# How a nanobody meets the RNase P protein, mutation by mutation

The target is the protein component of ribonuclease P from Oceanospirillaceae, possibly one domain of it. In bacteria this small basic protein works with a catalytic RNA to trim precursor tRNAs.

Target sequence: MSGYSYPKQLRLLTGRDYNQVFSHSQFKVSGPLGVFIATPNSLSHPRLGFVIAKKKVKLAVDRNRIKRVMRDNYRLNQHKLPSVDIVFIARPGLGTKENLAITKFCNYAWHKLSEQHKKALKSDKHD

The binder is a nanobody, a single antibody domain that reaches its target mainly through three loops, CDR1 to CDR3.

Starting nanobody: QVQLVESGGGLVQAGGSLRLSCAASGNIDDVDLHGWYRQTPGSQRELVATIIEDDSDEAGNTNYVDSVKGRFTISGDNAKNTVYLQMSSLKPEDTAVYYCNLIGWDLLSVEALKYWGQGTQVTVSS

A model of the two together, with the target as the first chain:
Amino acid sequence: MSGYSYPKQLRLLTGRDYNQVFSHSQFKVSGPLGVFIATPNSLSHPRLGFVIAKKKVKLAVDRNRIKRVMRDNYRLNQHKLPSVDIVFIARPGLGTKENLAITKFCNYAWHKLSEQHKKALKSDKHD
Amino acid sequence: QVQLVESGGGLVQAGGSLRLSCAASGNIDDVDLHGWYRQTPGSQRELVATIIEDDSDEAGNTNYVDSVKGRFTISGDNAKNTVYLQMSSLKPEDTAVYYCNLIGWDLLSVEALKYWGQGTQVTVSS
């Protein structure tokens, strides 16, 4: 086991933080598995949260598997991400998807969020 | 669309308990997150508690502001489209208008959907 853990400040959003992302999201990556939404934070690192409702993924074992797979992928890739608060919102059907499909979507999402953040910074500088 | 009705507020002595209810009507299929907020005159609404639409048994599906942890419990009843806030060990500083809130995310249009109730008054006398 590596020494890399998923610290709570890097892992958990509070309810206020979720509300901020829902209300002020600037970056979005949508796909058949779900949606990643994000907003810049004032920290020096990203944070990740999940909204995986029971009506979207019925079985608790699947909700927990999905969170574990996504947290592990996030932990390994968080250094590539800007300082944004990120929420994943599940679509119906996600519970049947294999772990590889989930990690592929995560990798795509991290890349797209980083691109969107860079584009937003360039727009602010030109103004 | 979605209509929210809060109930269960009232006057209670410090140390007492109240149970707030938030009944939702309309199409809530896109709702992902339920919340309770509170507001005193002259202040912004502040978060109290949230719950992911769920069977309420899983750790991490609920969140609370620090000032209510251990005293308030948020829960849901999906069959009744109702979310509850069980308030115990009430203090005068808990006096406020309590609002329920639902947030969904339209995955096709990628737009947030936010719904608020009209509020219910909770008054805690010392």
């Amino acid at each position: 086991m590596s020494g890399y853990s998923y610290p709570k400040q890097l892992r958990l959003l509070t309810g206020r933080d979720y509300n901020q992302v829902f209300s002020h999201s600037q970056f979005k990556v949508s796909g058949p598995l779900g949606v990643f939404i994000a907003t810049p934070n004032s920290l020096s690192h990203p944070r990740l949260g999940f909204v995986i409702a029971k009506k979207k993924v019925k079985l608790a074992v699947d909700r927990n598997r999905i969170k574990r797979v996504m947290r592990d992928n996030y932990r390994l890739n968080q250094h590539k991400l800007p300082s944004v608060d990120i929420v994943f919102i599940a679509r119906p059907g996600l519970g049947t998807k294999e772990n590889l499909a989930i990690t592929k979507f995560c990798n795509y999402a991290w890349h797209k969020l980083s691109e969107q953040h860079k584009k937003a910074l360039k727009s602010d500088k030109h103004d | 669309q979605v209509q929210l009705v809060e109930s269960g507020g009232g006057l209670v002595q410090a140390g007492g308990s109240l149970r707030l209810s938030c009944a939702a009507s309309g199409n809530i299929d896109d709702v992902d997150l339920h919340g309770w907020y509170r507001q005193t005159p002259g202040s912004q609404r502040e978060l109290v508690a949230t719950i992911i639409e769920d069977d309420s048994d899983e750790a991490g599906n609920t969140n609370y502001v620090d000032s209510v942890k251990g005293r308030f419990t948020i829960s849901g009843d999906n069959a009744k489209n109702t979310v509850y806030l069980q308030m115990s060990s009430l203090k005068p500083e808990d006096t406020a208008v309590y609002y329920c809130n639902l947030i969904g995310w339209d995955l096709l249009s990628v737009e947030a959907l936010k719904y608020w109730g009209q509020g219910t008054q909770v008054t805690v006398s010392s």

Residues are numbered straight along each chain, not by an antibody scheme. The structures described here, and the binding outcomes too, are computed; nothing was measured, and whether any of these designs really binds is unknown.

## The site

The target's surface has three parts. One is a greasy patch: Phe22 on a helix, with Val35, Ile37, Val51 and Ile89 on neighboring strands. Beside it runs a loop of three lysines, Lys54, Lys55 and Lys56. Further along, a helix presents Arg63, Lys67 and Arg71.

In the starting model, the binder's CDR3 lays Trp105 on the greasy patch, while acidic residues in CDR1 and CDR2 face the basic groups. Each variant below changes the working design, meaning the best one so far.

## A112N

A112N is expected to weaken binding, so the working design stays as it is. Ala112 sits late in CDR3 and has no lasting contact with the target. The model of the Asn112 variant doesn't settle on a reliable placement, so the contacts can't explain the loss. All that can be said is that asparagine is larger and more polar than alanine.

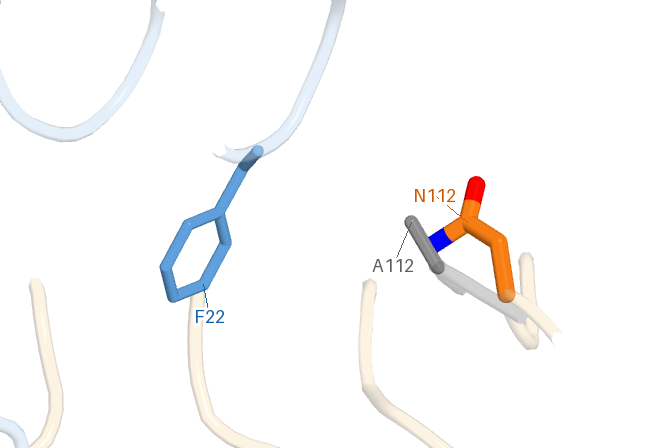
Close-up of A112N near the target's Phe22, with the old side chain in gray, the new one in orange and the target residue in blue. These views use one predicted model apiece and draw its polar contacts as dashes; some don't hold up in repeat predictions, and the text doesn't count them.

## D54E/E58D/L108S

For D54E/E58D/L108S, the predicted change in binding is a decrease, and the working design is kept. Asp54, in CDR2, starts with a salt bridge to the target's Arg63. Glu58, also in CDR2, only grazes Arg63 and Lys67, and Leu108 in CDR3 only grazes Arg91. The first two mutations keep the negative charge and change only side-chain length; the third swaps a greasy side chain for a small polar one. The variant's placement is uncertain, so its contacts don't show which mutation matters.

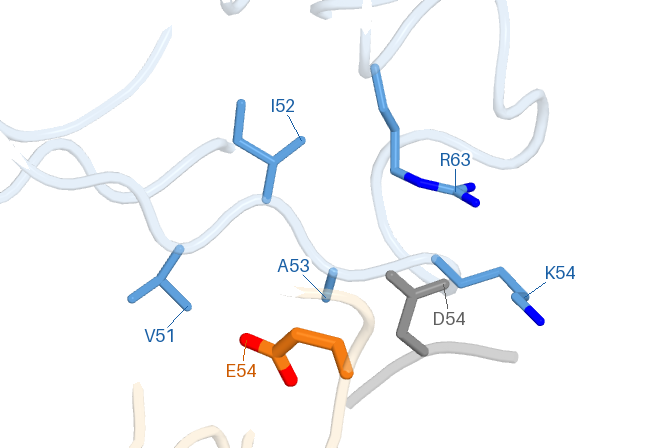
Close-up of D54E with the target's Val51, Ile52, Ala53, Lys54 and Arg63.

## K114D

Set against the working design, the K114D variant is predicted to bind more weakly, and it is not carried forward. Lys114 lies near the end of CDR3 and makes no steady contact with the target. The mutation reverses its charge, yet the variant again lacks a dependable pose. The contacts leave this result unexplained.

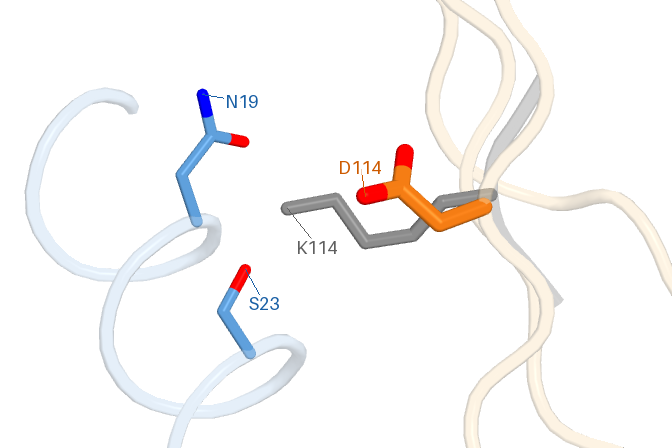
Close-up of K114D with the target's Asn19 and Ser23.

## V110L

V110L pushes predicted binding upward, and the variant becomes the working design. Val110, in CDR3, packs on the target's Lys28 and Ser30 and hydrogen-bonds to Lys28 through its backbone. Leu110 keeps that backbone bond and packs on Ser30 and Val35. The likely benefit is that the slightly larger greasy side chain reaches a greasy neighbor.

Elsewhere the exchange is mixed. Asp32 loses its salt bridge to the target's Lys56 but now touches Phe22, and Leu33 gains packing on Tyr18.

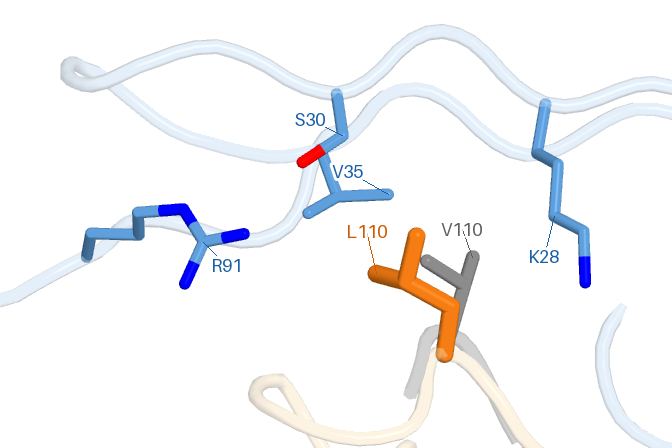
Close-up of V110L with the target's Lys28, Ser30, Val35 and Arg91.

## S56D

S56D is expected to improve binding, and it is carried forward. Ser56, in CDR2, hydrogen-bonds to the target's Lys67. Asp56 instead forms a salt bridge with Arg63. A negative charge plausibly suits this basic helix better than a neutral hydroxyl does. The gain comes even though the binder's Glu58 loses its salt bridge to Arg71 in this model.

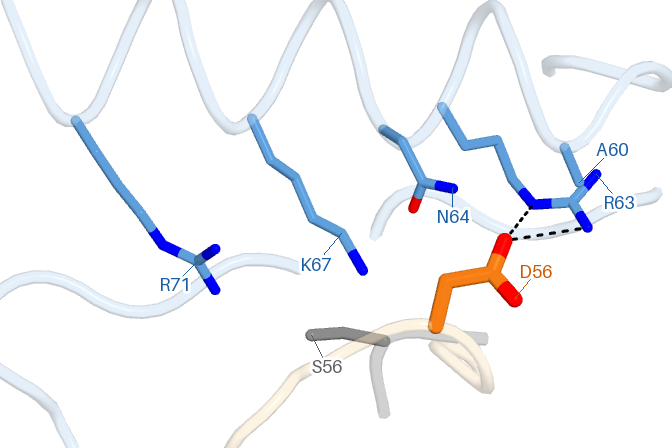
Close-up of S56D with the target's Ala60, Arg63, Asn64, Lys67 and Arg71.

## I28T/D32Y/D55Q

For I28T/D32Y/D55Q, the predicted change in binding is an increase, and all three mutations enter the working design. In CDR1, Thr28 keeps the backbone hydrogen bond to the target's Lys55 that Ile28 made. Asp32, also in CDR1, packs on Phe22 and Val51; Tyr32 packs on Val51, Ala53 and Ile89. In CDR2, Asp55 gives up its salt bridge to Arg63, and the side chain of Gln55 hydrogen-bonds to the backbone of Ile52.

An aromatic ring probably fits the greasy patch better than a charged carboxylate, but this variant alone can't divide the credit among the three.

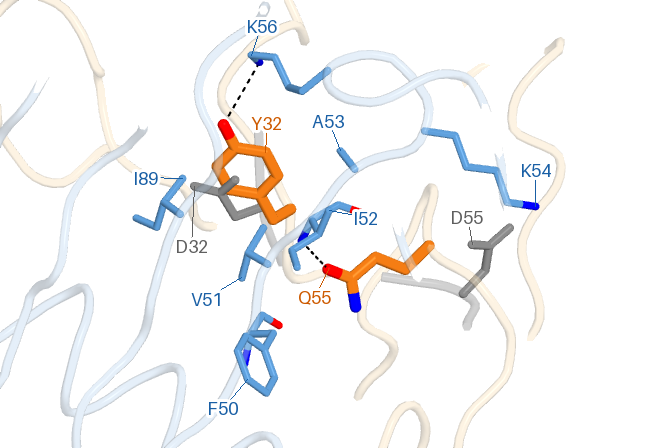
Close-up of D32Y and D55Q with the target's Phe50, Val51, Ile52, Ala53, Lys54, Lys56 and Ile89.

## Y32D

Set against the working design, the Y32D variant is predicted to bind more weakly, so Tyr32 stays. This mutation restores the original aspartate by itself. Asp32 returns to Phe22 and Val51 and loses the packing on the target's Ala53 and Ile89. Ile103, in CDR3, also loses its contact with Asn19. The result suggests that tyrosine's broad ring earns part of the previous gain.

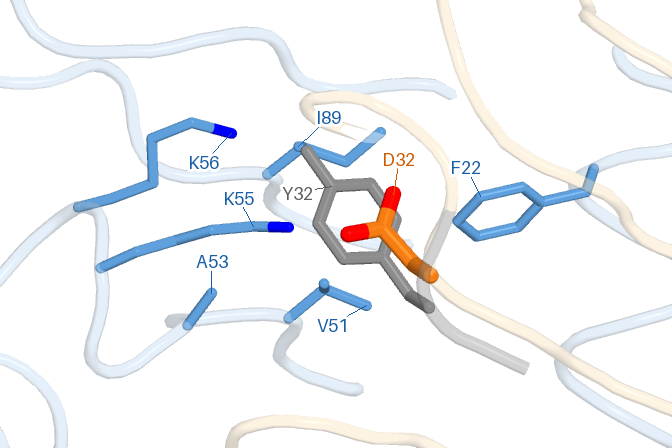
Close-up of Y32D with the target's Phe22, Val51, Ala53, Lys55, Lys56 and Ile89.

## T50P/E58Y/A59D

T50P/E58Y/A59D pushes predicted binding downward, and the working design is unchanged. All three positions are in CDR2. Pro50 still packs on the target's Gly15, as Thr50 did. Glu58 had salt bridges to Lys67 and Arg71; Tyr58 has neither and merely skims Leu13. Asp59 also lies only lightly against Leu13, where Ala59 had brushed Leu12.

Asp57 picks up a salt bridge to Arg71, but Asp54 loses contacts with the lysine loop. Losing the charge at 58 is a plausible cost, though the three mutations can't be separated.

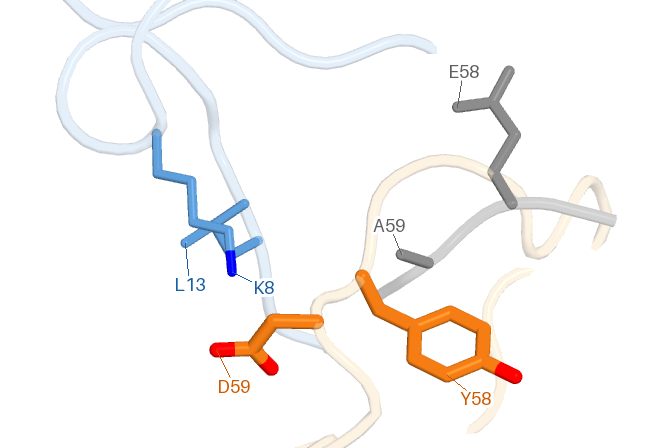
Close-up of E58Y and A59D with the target's Lys8 and Leu13, the old binder laid onto the new pose.

## Y32I

Y32I is expected to weaken binding, and Tyr32 is kept again. Ile32 is greasy and still packs on the target's Val51 and Ile89, adding Phe22 but losing Ala53. Around it, Asp30 loses its salt bridge to Lys56 and Leu33 its packing on Tyr18. Since isoleucine falls short as aspartate did, greasiness alone seems not to be enough here; the size or aromatic character of tyrosine may matter.

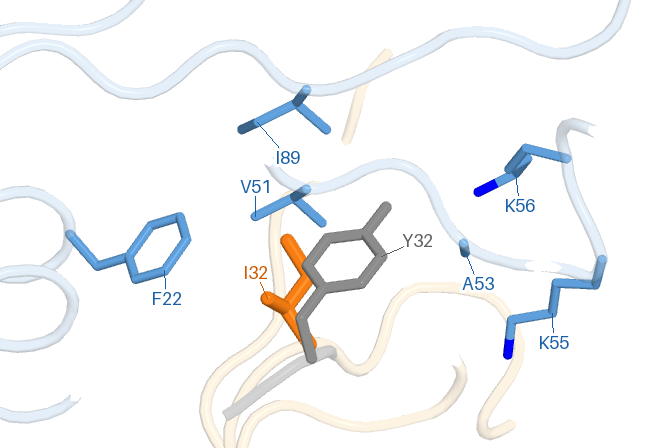
Close-up of Y32I with the target's Phe22, Val51, Ala53, Lys55, Lys56 and Ile89.

## Y32D/E58D/I103K

For Y32D/E58D/I103K, the predicted change in binding is close to none, and the working design stays. Asp32 again packs on the target's Phe22 and Val51. Asp58, shorter than glutamate, has no steady contact where Glu58 had reached Lys67 and Arg71. In CDR3, Ile103 packs on Asn19 and Phe22; Lys103 still packs on Phe22 and hydrogen-bonds to Asn19.

Y32D alone was predicted to hurt, so something in the other two mutations probably offsets it. The new bond from Lys103 is one candidate.

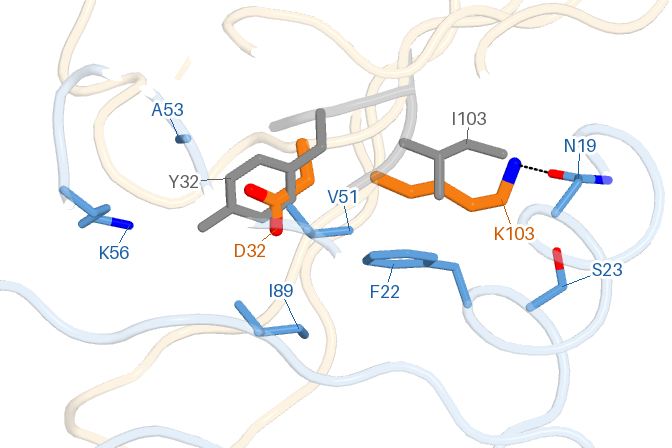
Close-up of Y32D and I103K with the target's Asn19, Phe22, Ser23, Val51, Ala53, Lys56 and Ile89.

## D30V/E58K

Set against the working design, the D30V/E58K variant is predicted to bind far more weakly, and it is dropped. Asp30, in CDR1, loses its salt bridge to the target's Lys56 when it becomes valine. Lys58 holds neither Lys67 nor Arg71, the partners of Glu58. Tyr32 also loses its packing on Val51 and Ala53, while Val31 moves onto Val51 and Ile89.

Removing one negative charge and reversing another is a poor match for so basic a surface, which likely explains much of the drop. The share of each mutation is unknown.

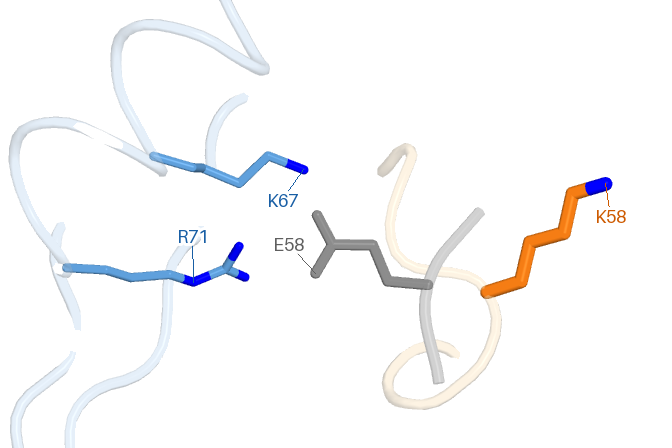
Close-up of E58K with the target's Lys67 and Arg71.

## Y32N/W105F/K114D

Y32N/W105F/K114D pushes predicted binding essentially nowhere, and the working design is retained. Asn32 keeps only the packing on the target's Val51. Phe105, in CDR3, still packs on Phe22, Lys28, Ile37 and Ile89, giving up Ser25. Asp114 has no steady contact, where Lys114 had grazed Asn19 and Ser23.

Phenylalanine is smaller than tryptophan but still aromatic, which may be why the greasy contacts largely survive. Any gains and losses among the three mutations remain hidden in the sum.

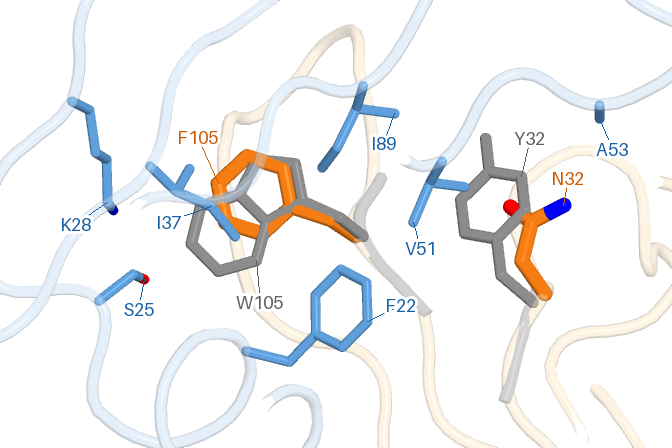
Close-up of W105F and Y32N with the target's Phe22, Ser25, Lys28, Ile37, Val51, Ala53 and Ile89.

## D56N/L107A

D56N/L107A is expected to weaken binding greatly, and neither mutation is kept. In CDR2, Asp56 had salt bridges to the target's Arg63 and Lys67; Asn56, without the charge, has no steady contact. In CDR3, Leu107 packed on Val35, Ile89 and Arg91 and made a backbone hydrogen bond to Arg91. Ala107 only skims Val35 and Arg91. Lost charge and lost greasy bulk could both contribute, and this variant doesn't separate them.

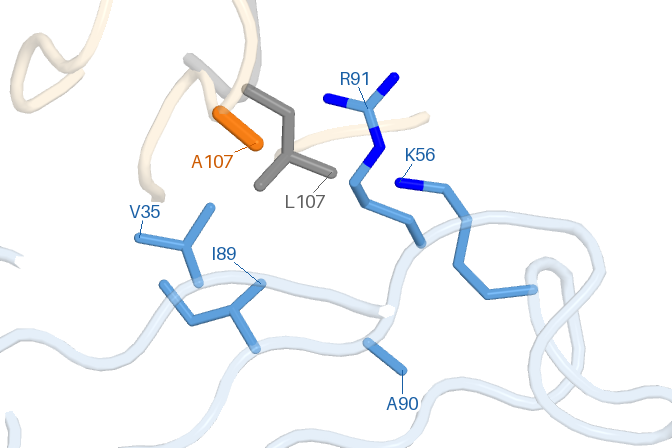
Close-up of L107A with the target's Val35, Lys56, Ile89, Ala90 and Arg91.

## L107Y

For L107Y, the predicted change in binding is roughly none, so Leu107 remains. Tyr107 packs on the target's Val35 and Arg91 but not Ile89. It trades the backbone hydrogen bond to Arg91 for one from its side chain to the backbone of Ala90. Nearby, Leu110 loses its packing on Ser30 and Val35. The new contacts appear to balance the lost ones.

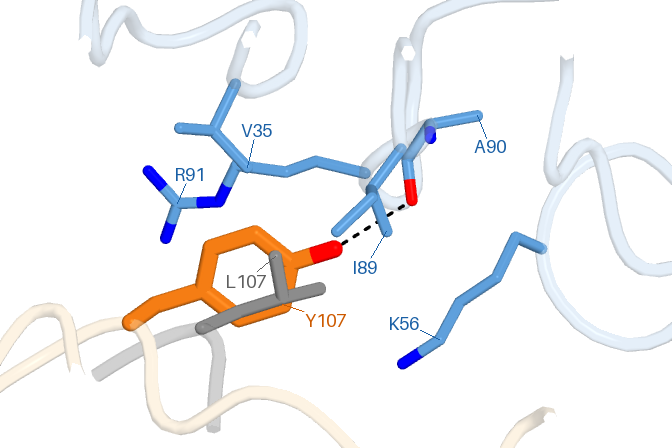
Close-up of L107Y with the target's Val35, Lys56, Ile89, Ala90 and Arg91.

## I103K/W105F

Set against the working design, the I103K/W105F variant is predicted to bind more tightly, and both mutations are carried forward. Lys103 hydrogen-bonds to the target's Asn19 and still packs on Phe22. Phe105 leaves Phe22 and Ser25 but packs on Lys28, Val35, Ile37 and Ile89. Gly60 and Asn63 also gain contacts with Gly15, while Leu33, Leu47 and Thr50 each lose one.

A plausible reading is that lysine adds a polar bond while the smaller ring stays on the greasy patch. The two mutations are not tested apart.

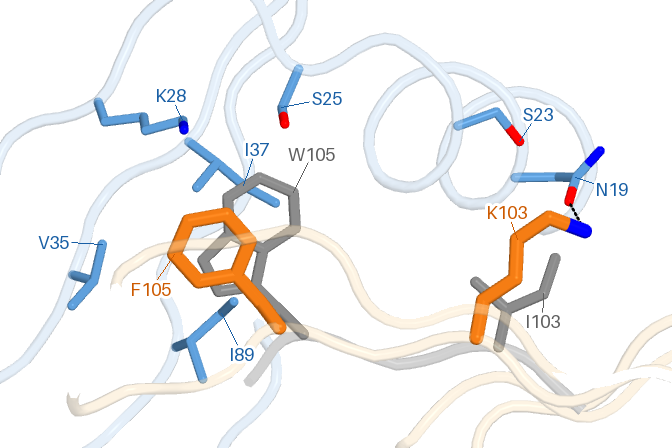
Close-up of W105F and I103K with the target's Asn19, Ser23, Ser25, Lys28, Val35, Ile37 and Ile89.

## The final design

This last variant is the best overall, predicted to bind far better than the starting nanobody, with a confidently modelled interface.

Final nanobody: QVQLVESGGGLVQAGGSLRLSCAASGNTDDVYLHGWYRQTPGSQRELVATIIEDQDDEAGNTNYVDSVKGRFTISGDNAKNTVYLQMSSLKPEDTAVYYCNLKGFDLLSLEALKYWGQGTQVTVSS

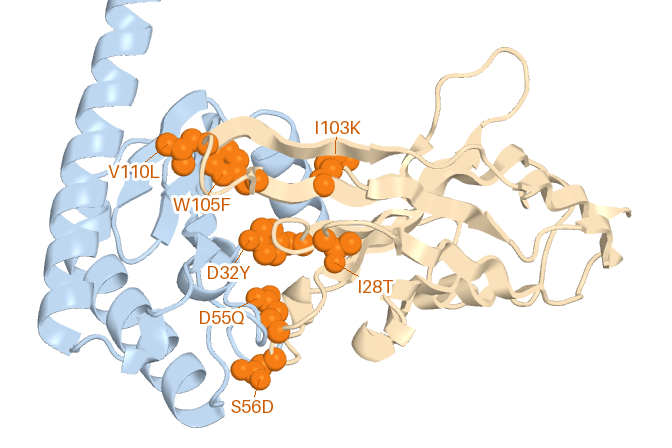
The whole final complex, with the target in pale blue, the binder in pale orange and the side chains that differ from the start shown as orange spheres.

## What this target wants from a binder

The predictions favor negative charge facing the target's basic helix. Asp56 is the clearest case, since S56D helps on its own. Glu58 bridges Lys67 and Arg71, and no replacement tried there improves the design, though each came with other mutations. Lysine at 58 looks especially risky. Asp30, facing Lys56, also seems worth keeping, with the same doubt.

On the greasy patch, the predictions favor a large aromatic side chain at 32: tyrosine outdoes both aspartate and isoleucine in single swaps. Position 105 also suits an aromatic, and phenylalanine works well alongside Lys103, which combines a polar bond to Asn19 with packing on Phe22. At 110, leucine is favored over valine. Position 107 accepts leucine or tyrosine, while alanine is probably too small.

Finally, a residue without target contacts is not automatically free to change. A112N and K114D are each predicted to weaken the starting design, for reasons the models don't reveal.